The target was a GNAT family acetyltransferase from Eubacterium, with this sequence: MITKMGVPFNGLAGAGFSGSYKGMRFFMKTYDKENISVFVYPEPYNFENTKDENKEKVEFPYTHEGVDQCIDWLNQKYIDDKDKWDEAFNSRMNAE

The starting binder was a nanobody, numbered here sequentially along its chain: EVQLVESGGGVVQPGRSLRLSCAASGFTFSKSVMHWVRQAPGKGLEWIGYILTNGFALYNPSLKSLVTISRDDSTNTLYLQMNSLRAEDTAIYYCAKSKTPYPYSYSLSYLEYWGKGTLVTVSS

Predicted complex (target, then binder):
């Protein structure tokens, strides 16, 4: 599952963090230093090149506890929509 | 003996997709953090991202290329999926093994074994 992995708290105010876990992509950043915006979307494209209709967004406070909430939410989204993420993962890994 | 062998490179038109593979041997792949790095002609090394042992990947936040890193521990293979390729994606692509299970910095100095690279040329 996705872990905190020493994500530098201050880096959220910069370029943000882009990652993926088994077909689920995410992007997290603070735009206002009050909230962390967290987005999930399926592979294969990054945040900029994924249509907004394919993104789900939530916000948590821009605090260390808020980062923990972001990670918990991401892990729950992975579990809840696992078939969706597995389909995206298999379509990108397999030659179709 | 540790070996990392990249494959899948070649000449490809802009807008196309390409998947690179890295076959690993001589170490416990499933317990290793793996990286992709590239070097464009006349440029320095550019870190693409890493993938942890559980399959979590993190990407260079400055990278504009459309890439996805994945791994298959049953075949000891690391992958780099590249989509919507552009001329600026032309580079030698390397896979690399980290010294530690996970780096705390994104410094290339923590990469202990490197493949010899595979060339991707994006040209019309």
């Amino acid at each position: 599952m996705i872990t905190k992995m020493g994500v530098p708290f201050n880096g959220l105010a910069g370029a943000g963090f882009s990652g993926s876990y088994k077909g689920m992509r995410f992007f997290m950043k603070t735009y206002d230093k009050e909230n962390i915006s967290v987005f999930v979307y399926p592979e294969p494209y990054n945040f900029e090149n994924t249509k907004d209709e394919n993104k789900e967004k939530v916000e948590f406070p821009y605090t260390h506890e808020g980062v923990d909430q972001c990670i918990d939410w991401l892990n729950q989204k992975y579990i809840d929509d696992k078939d969706k993420w597995d389909e995206a993962f298999n379509s990108r890994m397999n030659a179709e | 003996e540790v070996q990392l062998v990249e494959s899948g490179g070649g000449v490809v038109q802009p807008g196309r997709s390409l998947r690179l593979s890295c076959a690993a041997s001589g170490f416990t792949f499933s317990k290793s953090v793996m990286h992709w790095v590239r070097q464009a002609p006349g440029k320095g090394l550019e870190w693409i991202g890493y993938i942890l042992t559980n399959g979590f990947a993190l990407y260079n936040p400055s990278l504009k290329s459309l890439v996805t890193i994945s791994r298959d521990d049953s075949t000891n293979t690391l992958y780099l999926q590249m989509n919507s390729l552009r001329a600026e994606d032309t580079a030698i692509y390397y896979c690399a093994k980290s010294k530690t299970p996970y780096p705390y910095s994104y410094s290339l100095s923590y990469l202990e074994y490197w493949g010899k690279g595979t060339l991707v040329t994006v040209s019309s």

Every structure and binding effect that follows was predicted by computation, and none was measured.

The first design carried the swap N54P in the nanobody's CDR2, and it was predicted to bind far better than the start. The asparagine had only grazed the target's M1, Y21 and K22, whereas proline settled against Y21 and K22. In the binder's framework, T68 also gained a hydrogen bond to target E43. Proline may have helped by stiffening the loop while offering a compact, nonpolar ring to the target's tyrosine. This became the working design.

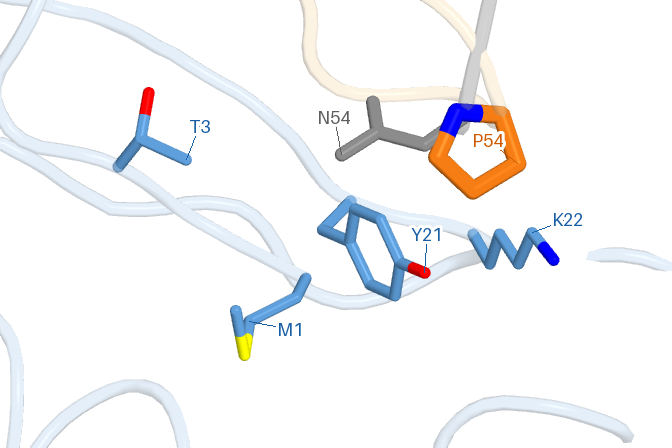
N54P is shown with the old side chain in gray, the new one in orange, and target residues M1, T3, Y21 and K22 in blue. In every panel, a dashed line is a polar contact in that particular model; the text goes by what most predictions agree on, which may be fewer bonds.

Two residues along the same loop, F56I scored below the working design. Phenylalanine had lain against target I2, T3, Y21 and F26, and isoleucine kept only I2 and F26. Notice that the binder's P54 also lost its contacts with target Y21 and K22. Isoleucine branches close to the backbone, and that shape may have shifted the loop.

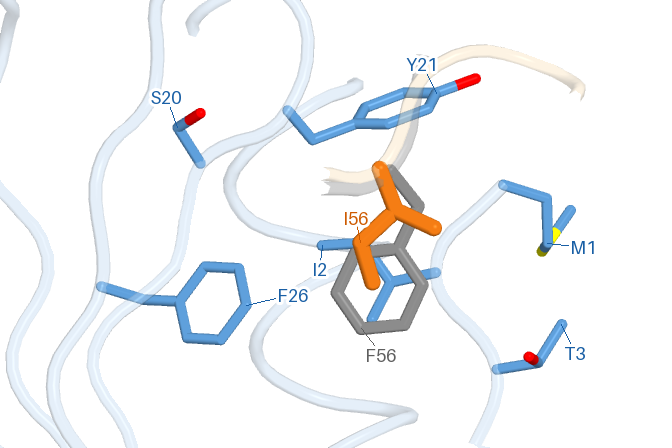
F56I is shown with target M1, I2, T3, S20, Y21 and F26.

At the far end of CDR2, Y59A was predicted to be strongly deleterious. The tyrosine had made a backbone-to-backbone hydrogen bond with target S18, rested against S18, G19, S20 and R25, and hydrogen bonded to S20. With alanine, the binder could not be placed reliably. Alanine can still make backbone bonds, so the likely loss was the ring and its hydroxyl.

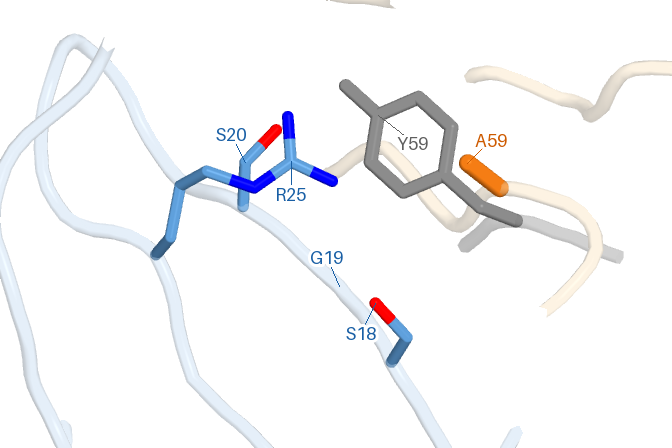
Y59A is laid onto the earlier design's pose, beside target S18, G19, S20 and R25.

Back at position 54, the predicted effect of P54D was strongly negative. Where proline had nestled against target Y21 and K22, aspartate gave no trustworthy model of the complex. One might have expected an acid to suit the nearby lysine, but the proline's shape and rigidity apparently mattered more than that possible pairing.

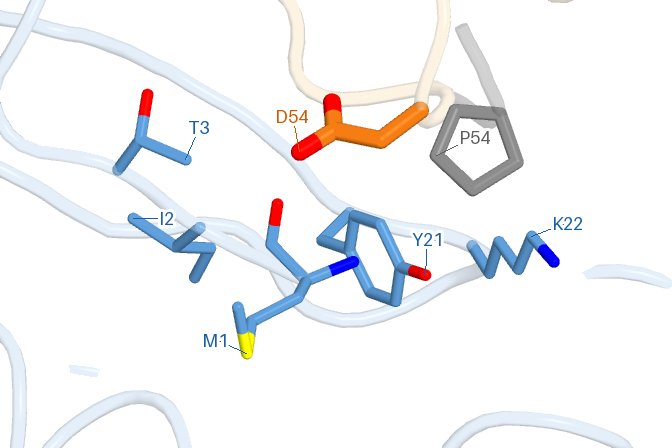
P54D is overlaid on the earlier design's pose, with target M1, I2, T3, Y21 and K22.

F56W enlarged the aromatic side chain in CDR2 and was predicted to bind more weakly. Tryptophan touched the same target residues as phenylalanine, namely I2, T3, Y21 and F26. Yet the binder's P54 again came away from target Y21 and K22, which suggested that the larger ring was accommodated at the proline's expense.

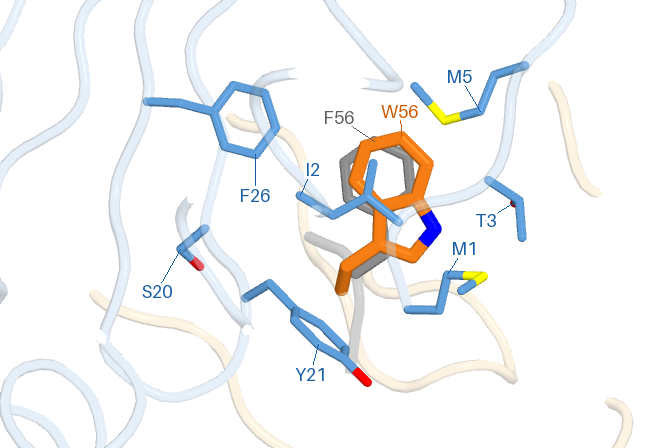
F56W appears among target M1, I2, T3, M5, S20, Y21 and F26.

Over in CDR3, S105Y was predicted to be beneficial. Serine had made no lasting contact with the target, while tyrosine reached its P8 and F17. Aromatic rings sit well against both proline and phenylalanine, so the gain plausibly came from covering a nonpolar patch beyond serine's reach. The working design now carried N54P/S105Y.

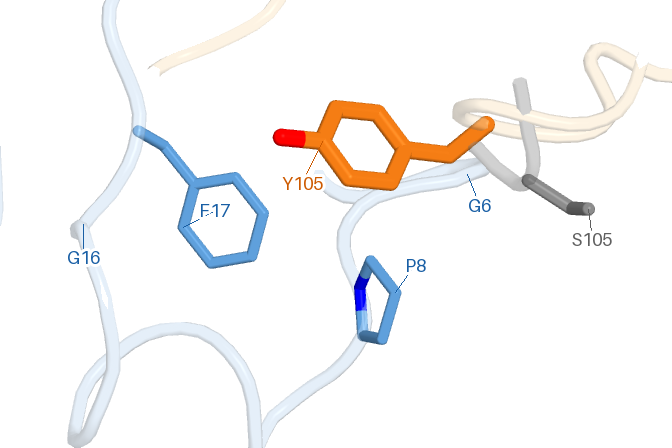
S105Y is shown with target G6, P8, G16 and F17.

The CDR2 swap L52D scored far below that working design. Leucine had only brushed target T3, yet with aspartate no dependable binding arrangement emerged. So faint a contact did not explain the result. Perhaps leucine supported the loop's shape, or perhaps a charge was costly so close to the interface.

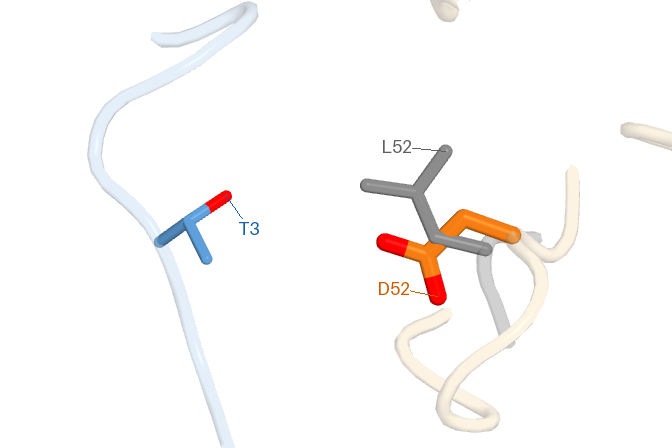
L52D is shown beside target T3.

P54N restored the original asparagine in CDR2, and the design was predicted to bind worse. Asparagine made a hydrogen bond to the backbone of target M1 in place of proline's contacts with Y21 and K22. The binder's F56 also lost target T3, and its framework S70 lost target F89. The new bond apparently could not make up for the packing that proline had supported.

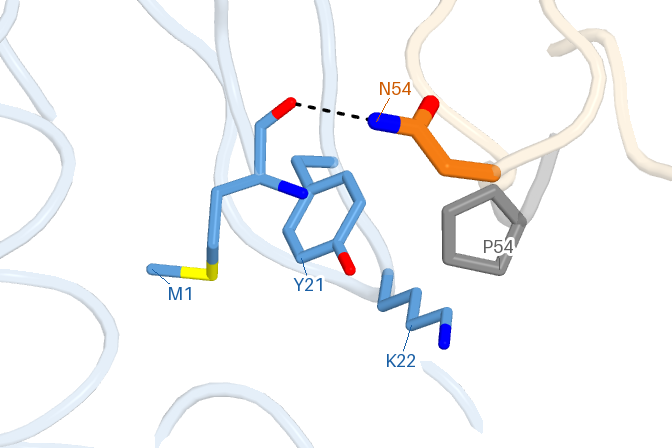
P54N appears with target M1, Y21 and K22.

In CDR3, P103W had a negative predicted effect. Proline had leaned on target M5, but tryptophan, for all its size, found no steady partner. Its binder neighbors suffered too, as Y102 lost target M5 and Y105 lost target P8. A reasonable reading is that proline held this stretch in a shape that presented both tyrosines to the target.

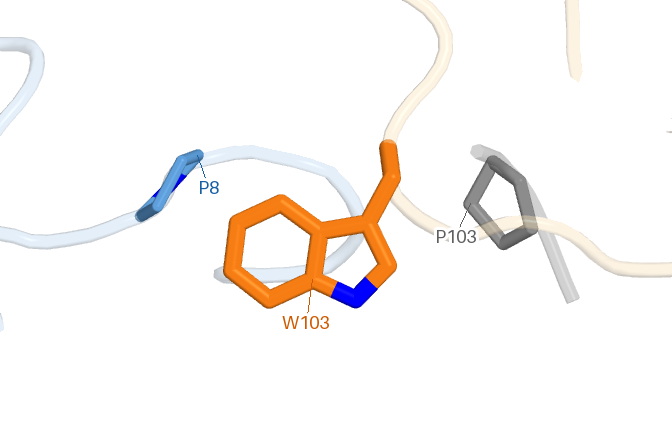
P103W is shown with target P8, the old binder laid onto the new pose.

Y59L, in CDR2, was predicted to bind far more weakly. The tyrosine's contacts with target S18, G19, S20 and R25 gave way to a complex too uncertain to interpret. Leucine is hydrophobic and much larger than alanine, but it has neither a flat ring nor a hydroxyl, so nonpolar bulk alone seemed insufficient.

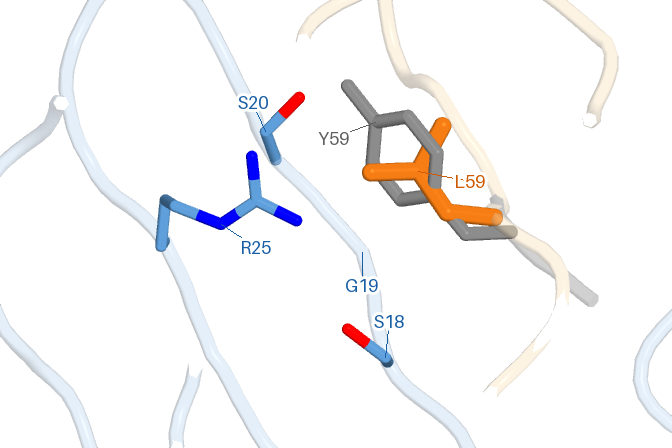
Y59L is laid onto the earlier design's pose, with target S18, G19, S20 and R25.

F56M put a methionine into CDR2 and scored above the working design. It kept phenylalanine's contacts with target I2 and T3 but gave up Y21 and F26, so its own contacts did not explain the gain. Unlike isoleucine and tryptophan, however, it left the binder's P54 seated. A flexible, unbranched chain may have fitted here with less strain on the loop. The working design became N54P/F56M/S105Y.

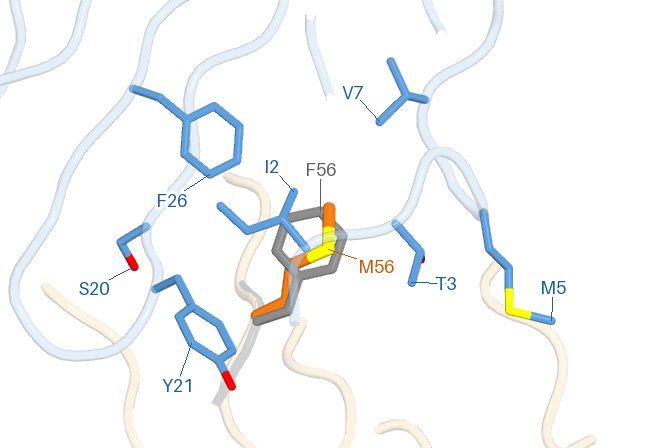
F56M appears among target I2, T3, M5, V7, S20, Y21 and F26.

Next door, A57S was predicted to be strongly deleterious. Serine preserved the backbone-to-backbone hydrogen bond that alanine had made with target S20, but the binder's P54 lost its hold on target Y21 and K22. Adding just a hydroxyl may have been enough to disturb how CDR2 lay against the target.

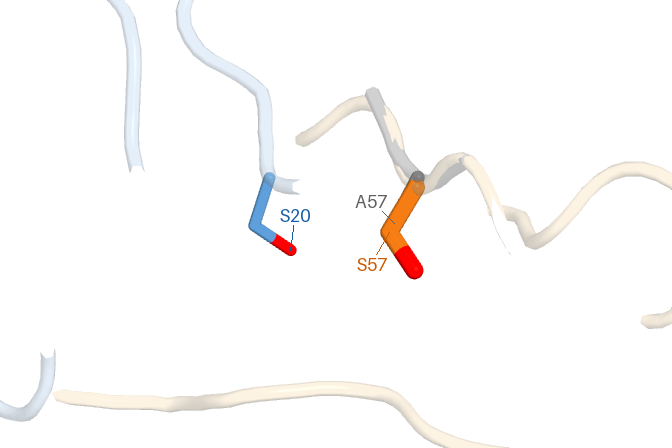
A57S is shown beside target S20.

The CDR3 swap Y102F was predicted to be neutral. Either ring rested against target M5, suggesting that the aromatic surface made this contact and the hydroxyl added little. With no clear gain on offer, the working design kept its tyrosine.

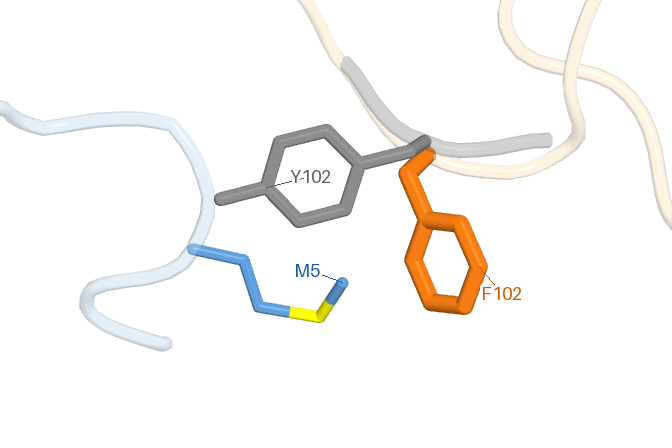
Y102F is shown beside target M5.

Further along CDR3, Y105D was predicted to bind worse. The tyrosine's contacts with target P8 and F17 disappeared, and aspartate formed nothing lasting in their place. Like the original serine, it was probably too short and too polar for this nonpolar patch.

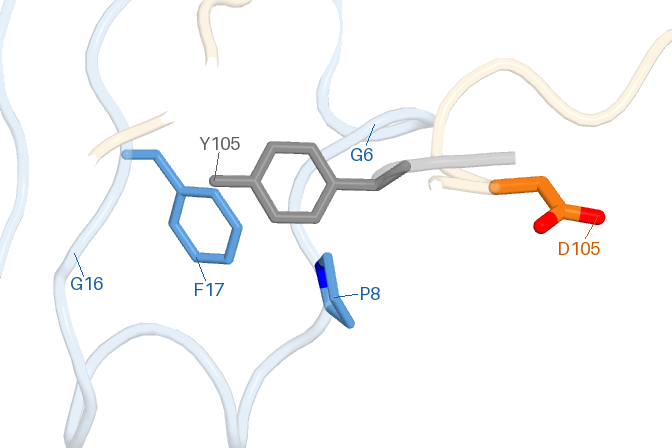
Y105D appears with target G6, P8, G16 and F17.

P103M, in the same loop, scored far below the working design. Proline had sat against target M5, whereas methionine only skimmed M5 and G6. The binder's Y106 picked up a contact with target P8, but that did not rescue the design. As with tryptophan, a longer hydrophobic side chain seemed a poor substitute for proline's constrained ring.

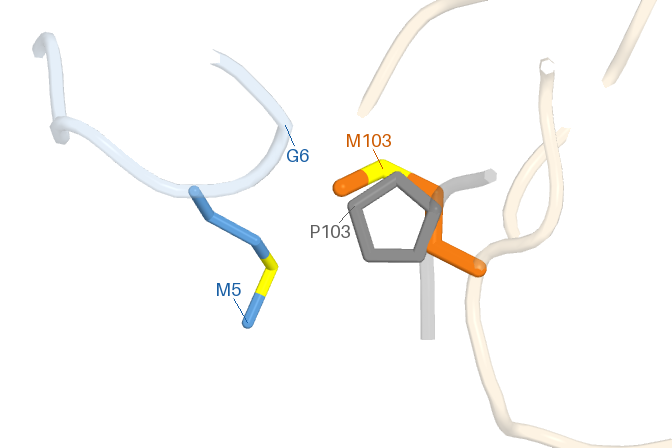
P103M is shown with target M5 and G6.

For Y59E in CDR2, the predicted effect was large and negative. Tyrosine had hydrogen bonded to target S18 and S20 while lying against G19, S20 and R25. Glutamate could in principle have paired with that arginine, but no reliable placement of the binder was found. Together with alanine and leucine, it pointed to a need for tyrosine's ring, its hydroxyl, or both.

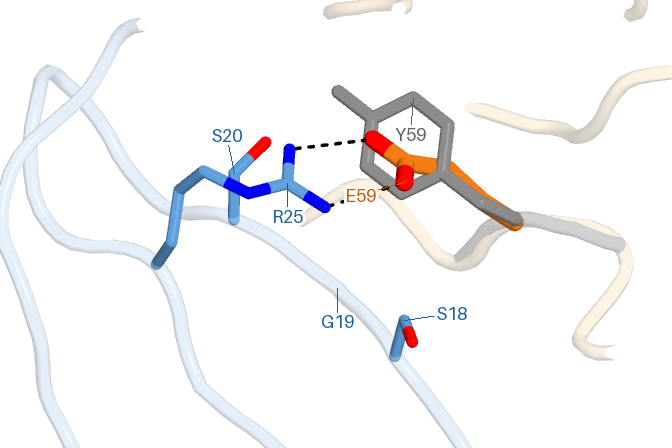
Y59E appears with target S18, G19, S20 and R25.

A57L, also in CDR2, was predicted to bind far worse. Alanine's backbone had paired with that of target S20, and with leucine the binding geometry was left unresolved. Since polar serine and nonpolar leucine both fared badly, the common problem may have been size, at a place where the two backbones ran close together.

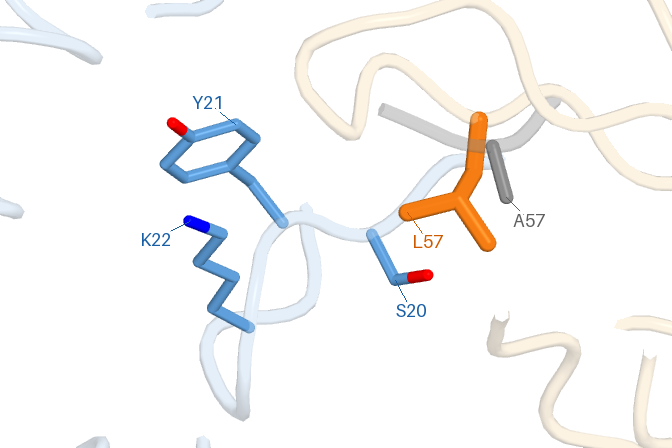
A57L is overlaid on the earlier design's pose, with target S20, Y21 and K22.

The CDR2 swap P54W was predicted to be highly deleterious. Proline had fitted against target Y21 and K22, and tryptophan yielded no convincing bound arrangement. An amide, an acid and a large aromatic had now each fallen short of proline, consistent with a position that called for a compact residue and a restrained backbone.

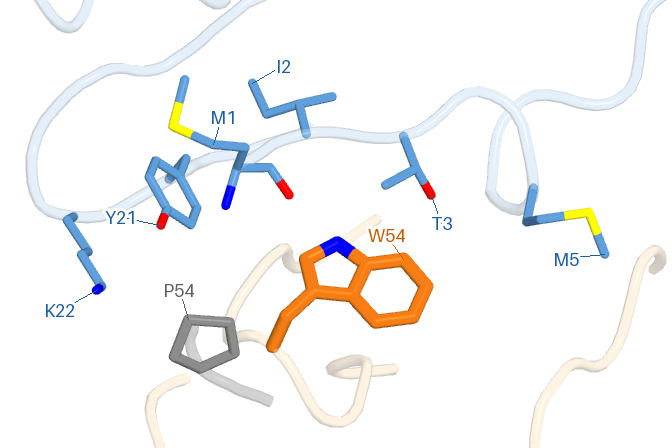
P54W is shown among target M1, I2, T3, M5, Y21 and K22.

G55A added a methyl group beside that proline and scored far below the working design. Glycine had only grazed target S20, Y21 and K22, while alanine pressed against Y21 and K22 and made a backbone-to-backbone hydrogen bond with K22. In the binder's framework, P61 gained target G16 and T68 gained target M93. But the binder's P54 lost target Y21 and K22, and its M56 lost target T3. Glycine allows backbone angles that other residues resist, so alanine may have reshaped the turn at a cost the new contacts could not repay.

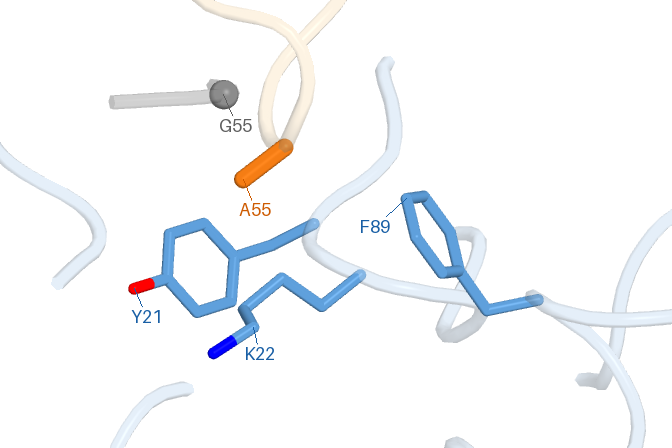
G55A appears with target Y21, K22 and F89.

The best design overall was therefore N54P/F56M/S105Y. It was predicted to bind far better than the start, its interface was modelled with confidence, and this was its sequence: EVQLVESGGGVVQPGRSLRLSCAASGFTFSKSVMHWVRQAPGKGLEWIGYILTPGMALYNPSLKSLVTISRDDSTNTLYLQMNSLRAEDTAIYYCAKSKTPYPYYYSLSYLEYWGKGTLVTVSS

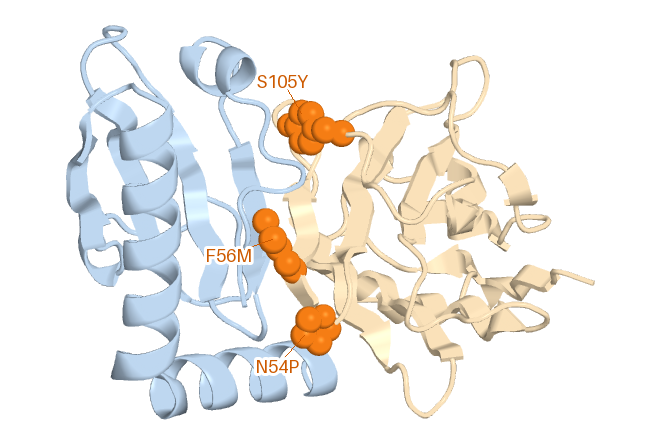
The whole final complex is shown with the target in pale blue, the binder in pale orange, and the side chains that differ from the start as orange spheres.

So what did this target want from a binder? Above all, the predictions favored a CDR2 lying along the target's strand, with the backbones of binder A57 and Y59 bonded to target S20 and S18, respectively. That meant a small alanine at 57 and a tyrosine at 59. In the adjoining turn they favored proline at 54 against target Y21 and K22, glycine at 55, and flexible methionine at 56 against target I2 and T3.

In CDR3, they favored proline at 103 and either tyrosine or phenylalanine at 102, both positions meeting target M5, with tyrosine at 105 covering target P8 and F17. The binder's framework also made contacts, including L66 with target Y45, N46 and N49, and T68 with target R25, E43 and R92, although no swap tested those positions.

The predictions argued against acids at binder positions 52, 54, 59 and 105, against enlarging 55 or 57, against isoleucine or tryptophan at 56, and against replacing either proline at 54 or 103. They also favored looking beyond the swapped residue, because every design in which P54 came away from target Y21 and K22 was predicted to bind worse, even when it gained contacts elsewhere.